Researcher: The target is (R)-specific enoyl-CoA hydratase: MSNIHIGASASWSKTITMADIRAFAALTGDENPLHVDEAFAQTTRFGRPIAHGMLVASLISTVLSRRLPGPGTIYLSQSLDFVRPVYPGDTITALVEVIEIRDDKPVVTLITRCVNQHGEEVVRGRAVVLAPRT

The starting nanobody, numbered sequentially, is: EVQLLESGGGEVQPGGSLRLSCAASGFTISNRFLSWYRQAPGKQREWVSVIALEGSGNYAESVKGRFTISRDNAKNTLYLQMSSLRAEDTAVYYCTSKDLRGADVDKSPRYWGQGTLVTVKP

The two are predicted to dock like this:
Amino acid sequence: MSNIHIGASASWSKTITMADIRAFAALTGDENPLHVDEAFAQTTRFGRPIAHGMLVASLISTVLSRRLPGPGTIYLSQSLDFVRPVYPGDTITALVEVIEIRDDKPVVTLITRCVNQHGEEVVRGRAVVLAPRT
Amino acid sequence: EVQLLESGGGEVQPGGSLRLSCAASGFTISNRFLSWYRQAPGKQREWVSVIALEGSGNYAESVKGRFTISRDNAKNTLYLQMSSLRAEDTAVYYCTSKDLRGADVDKSPRYWGQGTLVTVKP
């Protein structure tokens, strides 16, 4: 059970695989060859397929719903900056930290980020959510 | 001051096991992003494993299923249990710490231990 207070934090980690990238492409229809075509990706500055920024960012939703504020959390808004590529095999940790709780409603603002296995930021942003009543 | 001290390295036969320890001082490990890296002779340092703030571990593909990262908050110590060791696991193993909370993670300092040598006999 999460304790929602200013400075509370939580995280979730997942290794992003090529299978995950293909599944996300199939599910969403985002089959940009940058993500799914190895020959095409070799011609880009990345040299390899990269994960969809939105796939990587989706791990923030996992943290919010499973950890902090936890089950029943309703997403209100999310800002995202995609600041580094994510390659197949990278282990990504999504982390959220409470920075504001409204006095009059269970509306919580969190700093949200994803970092790779080296602690380098790959996604940054902020979420505003409606926390479940406890 | 943040300090990390690895121990538990040594010689082991193929298929053997070792448990590495990383004693932390100057911070509470439950607050930090903690990782193991290794560097084999003549090779670049490579990531091995990470444990998230909530305690879940993740692993490089080369060690998945053979290595387990864990921590003991009461002892302020990170562990790496290594089993089914192979010659390619021979390396100096390092633990690292970084605070991922706050405004600018990229400027947050990363601290390294001095390392502990693991040698898997040929």

Modeller: All structures and outcomes here are computed predictions, untested by experiment.

Researcher: In the binder's CDR2, Glu54 rests against target Ala10, while Ser56 has no lasting contact. Would p.Glu54Asp + p.Ser56Thr be a step backward?

Modeller: No, the prediction is more like standing still. Asp54 forms a salt bridge with target Arg67, which Thr56 grazes. Trading one contact for another may leave little net gain, and the start remains the incumbent.

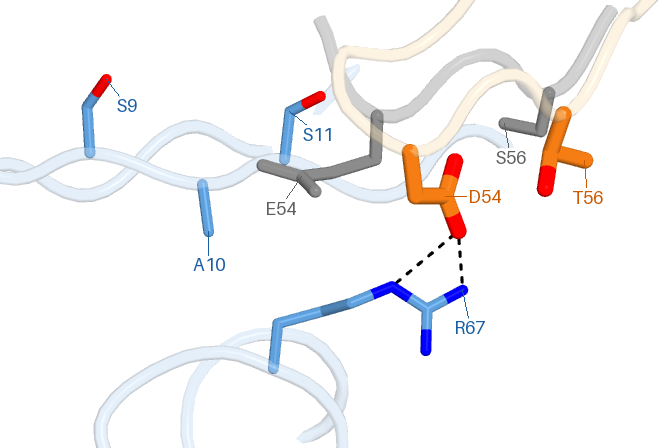
The p.Glu54Asp + p.Ser56Thr sites near target Ala10 and Arg67, with old side chains gray, new ones orange and target residues blue. Here and below, any dashes link polar atoms that lie close in one sampled model; the text counts only contacts that most of the models share.

Researcher: Phe33 in CDR1 lies against target Thr93, Val115 and Gly119; Gly57 in CDR2 has no steady partner. Would you expect p.Phe33Leu + p.Gly57Thr to destabilise the complex?

Modeller: No, it is predicted to be greatly stabilised, and this variant becomes the incumbent. Leu33 skims the target's Asn116–Gly119 loop, and Thr57 brushes target Thr15 and Thr91. Binder Glu54 gains hydrogen bonds to target Ser11 and Ser13. The binder may settle more comfortably, though neither mutation can be credited alone.

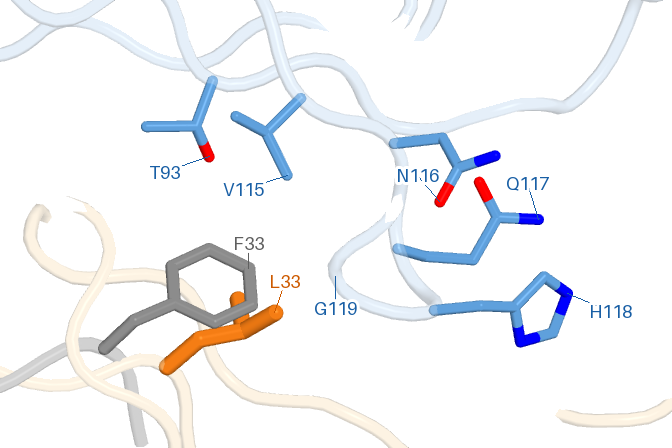
The p.Phe33Leu site with target Thr93, Val115 and Asn116–Gly119.

Researcher: In CDR3, Val105 contacts target Arg113 and Glu121, and Arg110 hydrogen-bonds to the backbone of target His118. Would p.Val105Glu + p.Arg110Ser be worth keeping?

Modeller: No, predicted binding declines sharply, and no reliable pose emerges. Glutamate may be repelled by target Glu121, and serine is probably too short to replace arginine's bond. Either could be responsible.

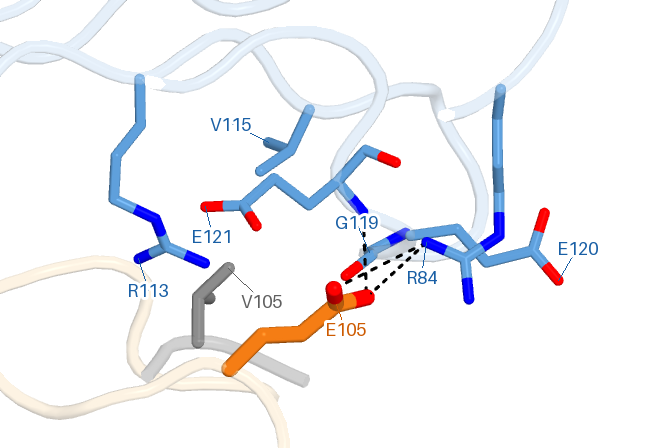
The p.Val105Glu site with target Arg113, Val115 and Glu121.

Researcher: Ala52 in CDR2 grazes target Ser13 and Thr93, while binder Val105 meets target Arg113 and Glu121. Would p.Ala52Phe + p.Val105Ile disrupt binding?

Modeller: Yes, modelled binding weakens. Phe52 packs against target Thr91, Thr93, Asn116 and Gln117, but Ile105 keeps only target Arg113. Binder Leu100 shifts from target Thr93 to Leu95, and binder Arg101 loses its packing. The added bulk may displace CDR3.

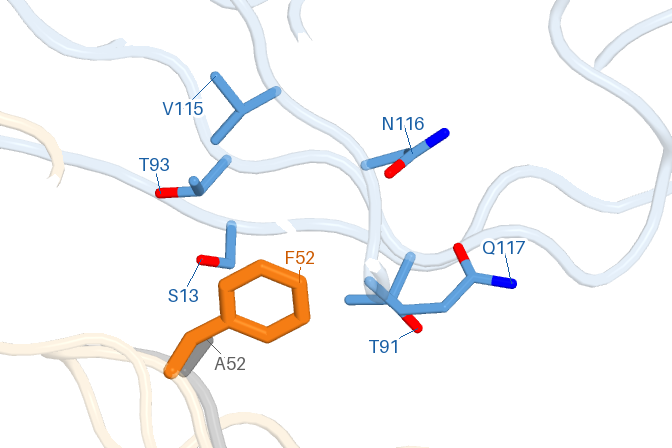
The p.Ala52Phe site with target Thr91, Thr93, Asn116 and Gln117.

Researcher: Binder Leu33 lightly touches the target's Asn116–Gly119 loop. What is the expected affinity change for p.Leu33Val?

Modeller: A large predicted decrease, with no dependable pose. Such light contacts do not explain it. Perhaps valine's shorter, beta-branched side chain supports the surrounding binder loops poorly.

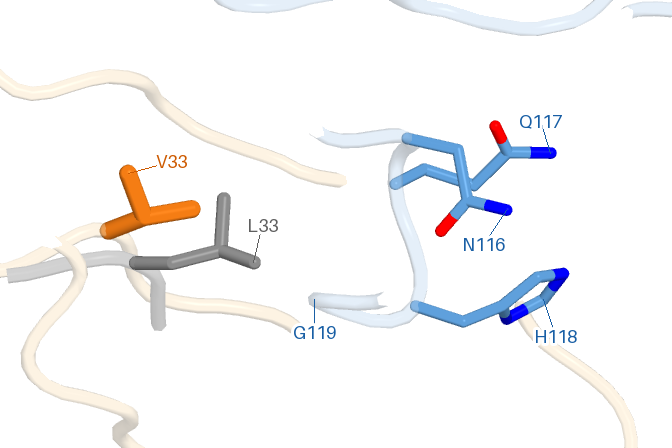
The p.Leu33Val site beside target Asn116–Gly119.

Researcher: Binder Glu54 hydrogen-bonds to target Ser11 and Ser13, packs against Trp12 and pairs with Arg67. Arg101 in CDR3 lies on target Ser9 and Leu95. Can I order p.Glu54Gln + p.Arg101Ser without worrying about losing binding?

Modeller: No, binding is expected to drop. Gln54 bonds to both backbone and side chain of target Ser11 and Ser13 but loses the salt bridge. Ser101 has no lasting contact, and backbone bonds from binder Leu100 to target Arg113 and binder Gly102 to target Glu97 disappear. A loosened CDR3 is plausible, although either mutation could contribute.

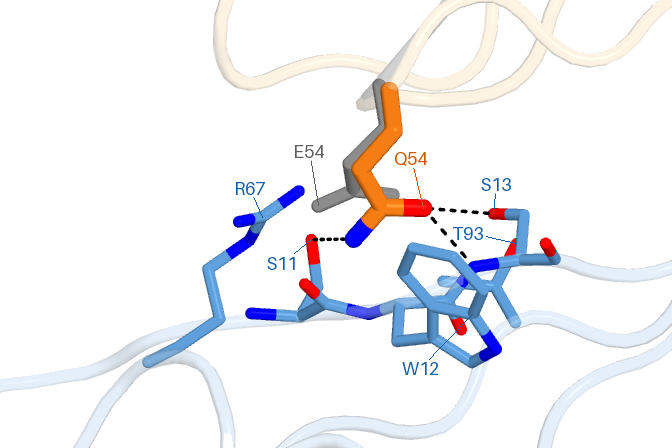
The p.Glu54Gln site with target Ser11, Trp12, Ser13 and Arg67.

Researcher: Ser35 in CDR1 just reaches target Gln117. Would p.Ser35Arg be a step backward?

Modeller: Yes, predicted binding worsens greatly, and the binder cannot be placed with confidence. There is probably too little room for a long, charged side chain beside this target loop.

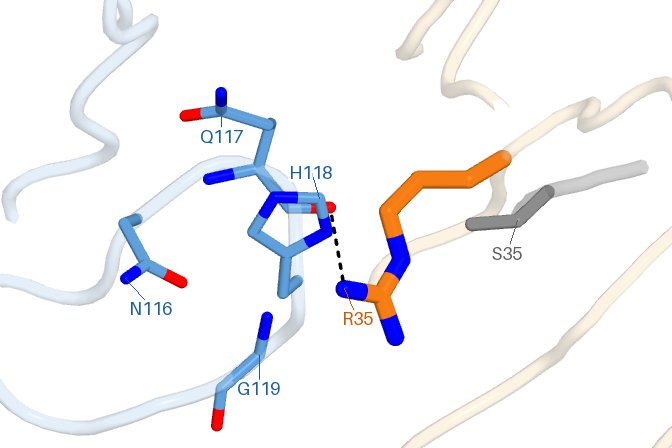
The p.Ser35Arg site near target Gln117 and His118.

Researcher: Leu100 in CDR3 packs against target Thr93 and Val115, and its backbone bonds to target Arg113. Would you expect p.Leu100Trp to destabilise the complex?

Modeller: Yes, severely, according to the prediction. Trp100 keeps the backbone bond but lies against target Ser9, Leu95, Val96 and Glu97. The pose shifts, and binder Glu54 loses its packing with target Trp12 and its bond to Ser13. The indole seems too large for leucine's place.

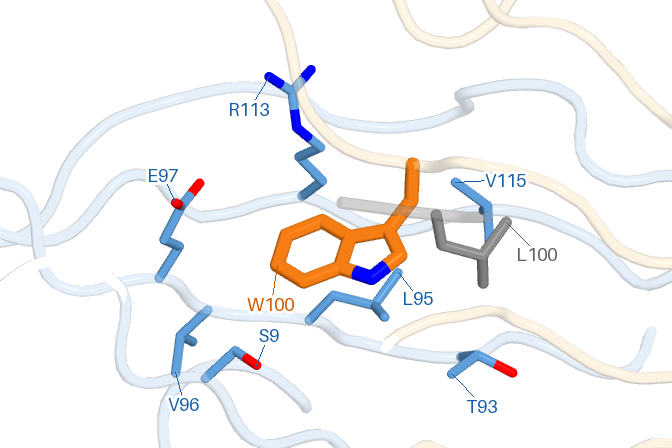
The p.Leu100Trp site with target Thr93, Leu95, Glu97 and Val115.

Researcher: Leu53 in CDR2 brushes target Ser11 and Leu95. Asp106 in CDR3 forms salt bridges with target Arg84 and Arg124 and bonds to the backbone of target Glu121, despite their like charges. Would p.Leu53Tyr + p.Asp106Ser be worth keeping?

Modeller: No, computed binding declines steeply. Tyr53 rests on target Ser11, while Ser106 holds nothing steadily. Losing the salt bridges is the likeliest cause, but tyrosine may share the blame.

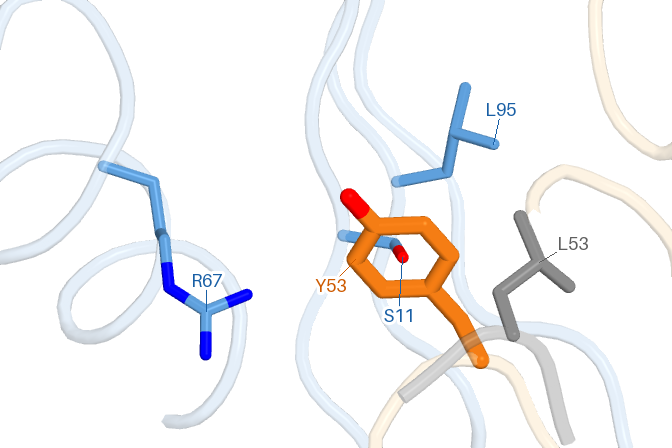
The p.Leu53Tyr site with target Ser11, Arg67 and Leu95.

Researcher: Binder Arg110 hydrogen-bonds to the backbone of target His118. Would p.Arg110His disrupt binding?

Modeller: Yes, binding is predicted to suffer. His110 only grazes that residue, and the bond is gone. Histidine probably lacks arginine's reach.

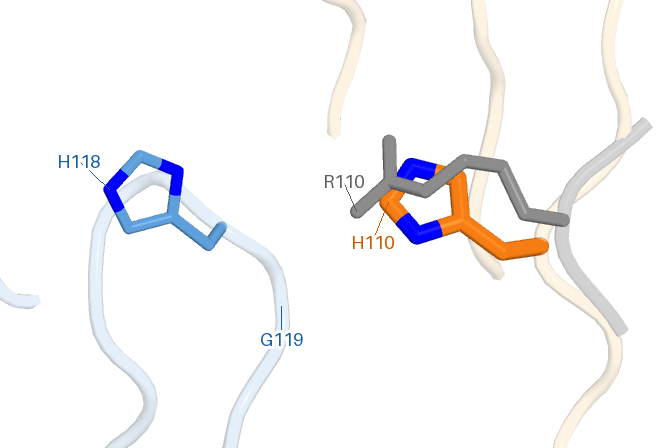
The p.Arg110His site beside target His118 and Gly119.

Researcher: Binder Ser56 makes glancing contact with target Ser13 and Thr91. What affinity change is expected for p.Ser56Tyr?

Modeller: A large decrease is predicted, with no trustworthy pose. The aromatic ring may crowd the target's strands.

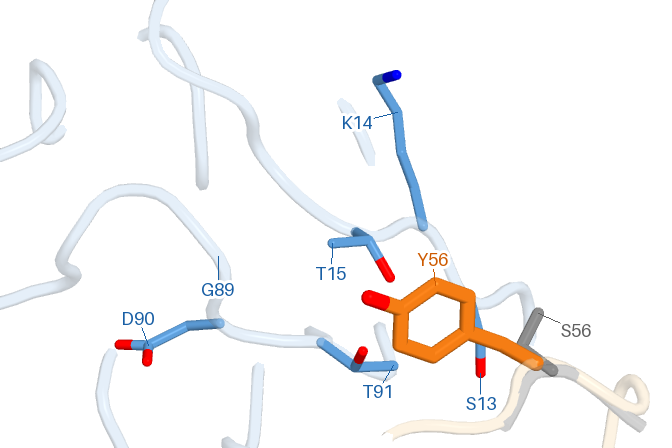
The p.Ser56Tyr variant laid onto the incumbent's pose, near target Ser13, Thr15 and Thr91.

Researcher: Binder Glu54 still engages target Ser11, Trp12, Ser13 and Arg67. Can I order p.Glu54Asp alone without losing binding?

Modeller: Yes, predicted binding improves, making this the incumbent. Asp54 gives up the other partners to pack against target Ser13 and bond to its backbone and side chain. The shorter acid may fit this strand more neatly now that the binder carries Leu33 and Thr57.

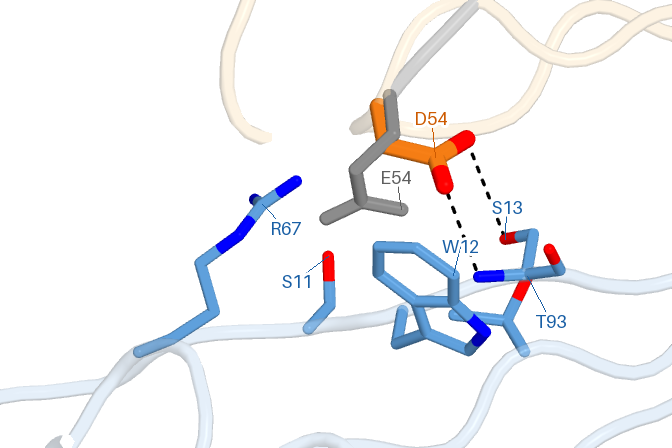
The p.Glu54Asp site with target Ser11, Trp12, Ser13 and Arg67.

Researcher: Val50 in CDR2 sits against target Gln117, and Ala103 in CDR3 skims target Arg113. Would p.Val50Lys + p.Ala103Gln be a step backward?

Modeller: Yes, modelled binding is far worse, without a credible pose. Lysine may bury a charge where valine provided compact packing, though glutamine's effect cannot be separated.

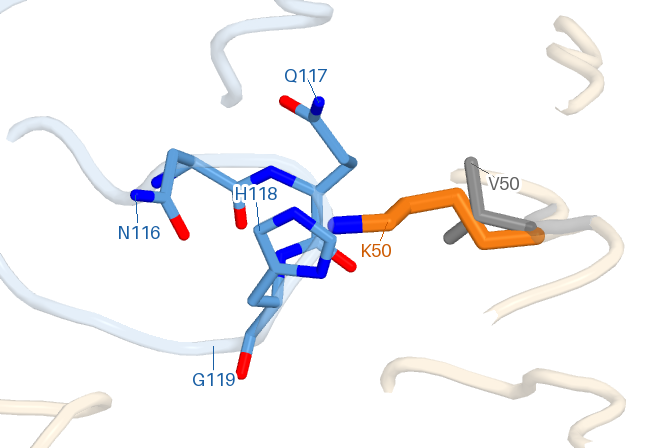
The p.Val50Lys mutation laid onto the incumbent's pose, beside target Asn116–Gly119.

Researcher: Asn58 in CDR2 hydrogen-bonds to target Thr91 and the backbone of target Gly89. Would you expect p.Asn58Gly to destabilise the complex?

Modeller: No, predicted stability stays about the same. Gly58 only brushes target Thr15 and Thr91, but the binder's framework Tyr37 gains packing and a hydrogen bond with target His118, which may offset the losses. The incumbent keeps Asn58.

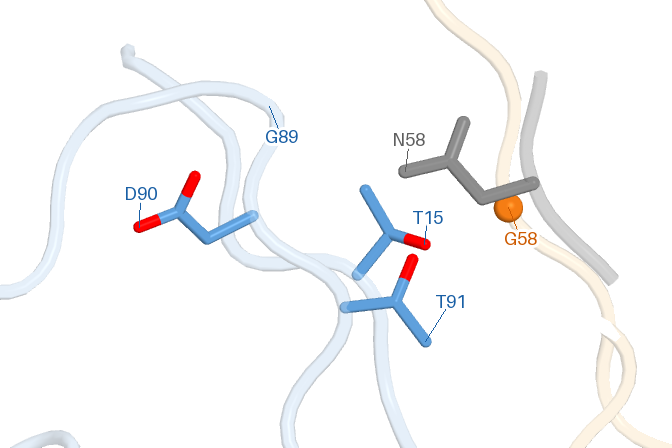
The p.Asn58Gly site with target Thr15, Gly89 and Thr91.

Researcher: Binder Ser56 now just touches target Ser13. Would p.Ser56Thr be worth keeping?

Modeller: Yes, predicted binding improves, and it joins the incumbent. Thr56 packs against target Ser13, its extra methyl probably filling a gap too small for tyrosine.

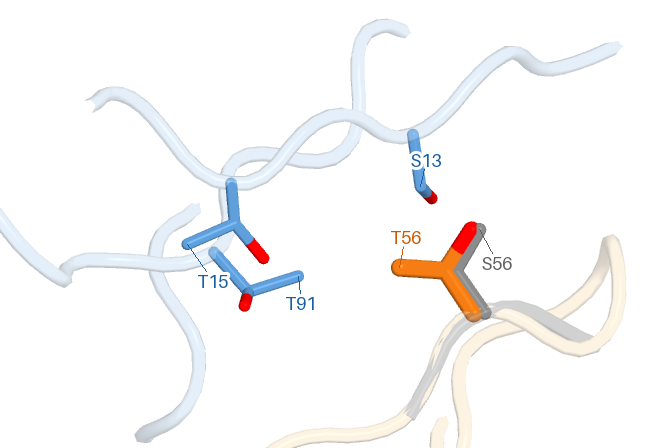
The p.Ser56Thr site with target Ser13, Thr15 and Thr91.

Researcher: Which design comes out best overall?

Modeller: The one carrying p.Phe33Leu + p.Glu54Asp + p.Ser56Thr + p.Gly57Thr, predicted to bind far better than the start: EVQLLESGGGEVQPGGSLRLSCAASGFTISNRLLSWYRQAPGKQREWVSVIALDGTTNYAESVKGRFTISRDNAKNTLYLQMSSLRAEDTAVYYCTSKDLRGADVDKSPRYWGQGTLVTVKP

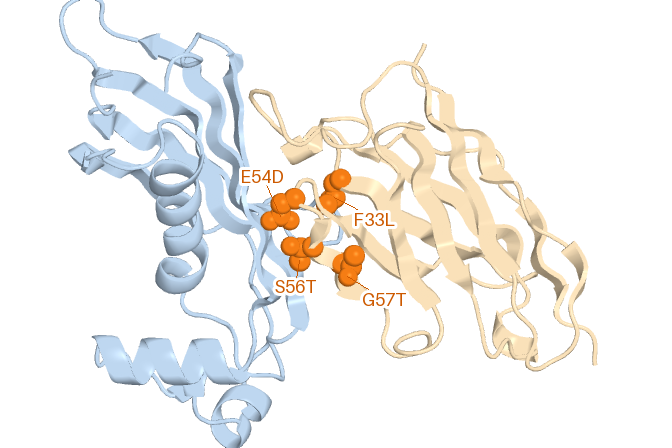
The whole final complex, with the target pale blue, the binder pale orange and side chains differing from the start as orange spheres.

Researcher: What does this target want from a binder?

Modeller: The predictions favor compact polar side chains, Asp54 and Thr56, against target Ser13. Context matters: that pair makes little difference at the start, yet each helps in turn once the binder has Leu33 and Thr57.

In CDR3, they favor moderately sized aliphatic residues, Leu100 and Val105, over target Val115, with backbone bonds to target Glu97 and Arg113. They also favor keeping acidic Asp106 facing target Arg84 and long Arg110 reaching the backbone of target His118, though the evidence for binder positions 105 and 106 comes from paired mutations. Binder Trp47 and Val50 supply nonpolar packing against target Gln117, whereas the bonds from binder Asn58 appear dispensable.

They argue against valine at binder position 33, arginine at 35 and large aromatics at 56 or 100. With less certainty, they also disfavor lysine at 50, extra bulk at 52 and shortening Arg101.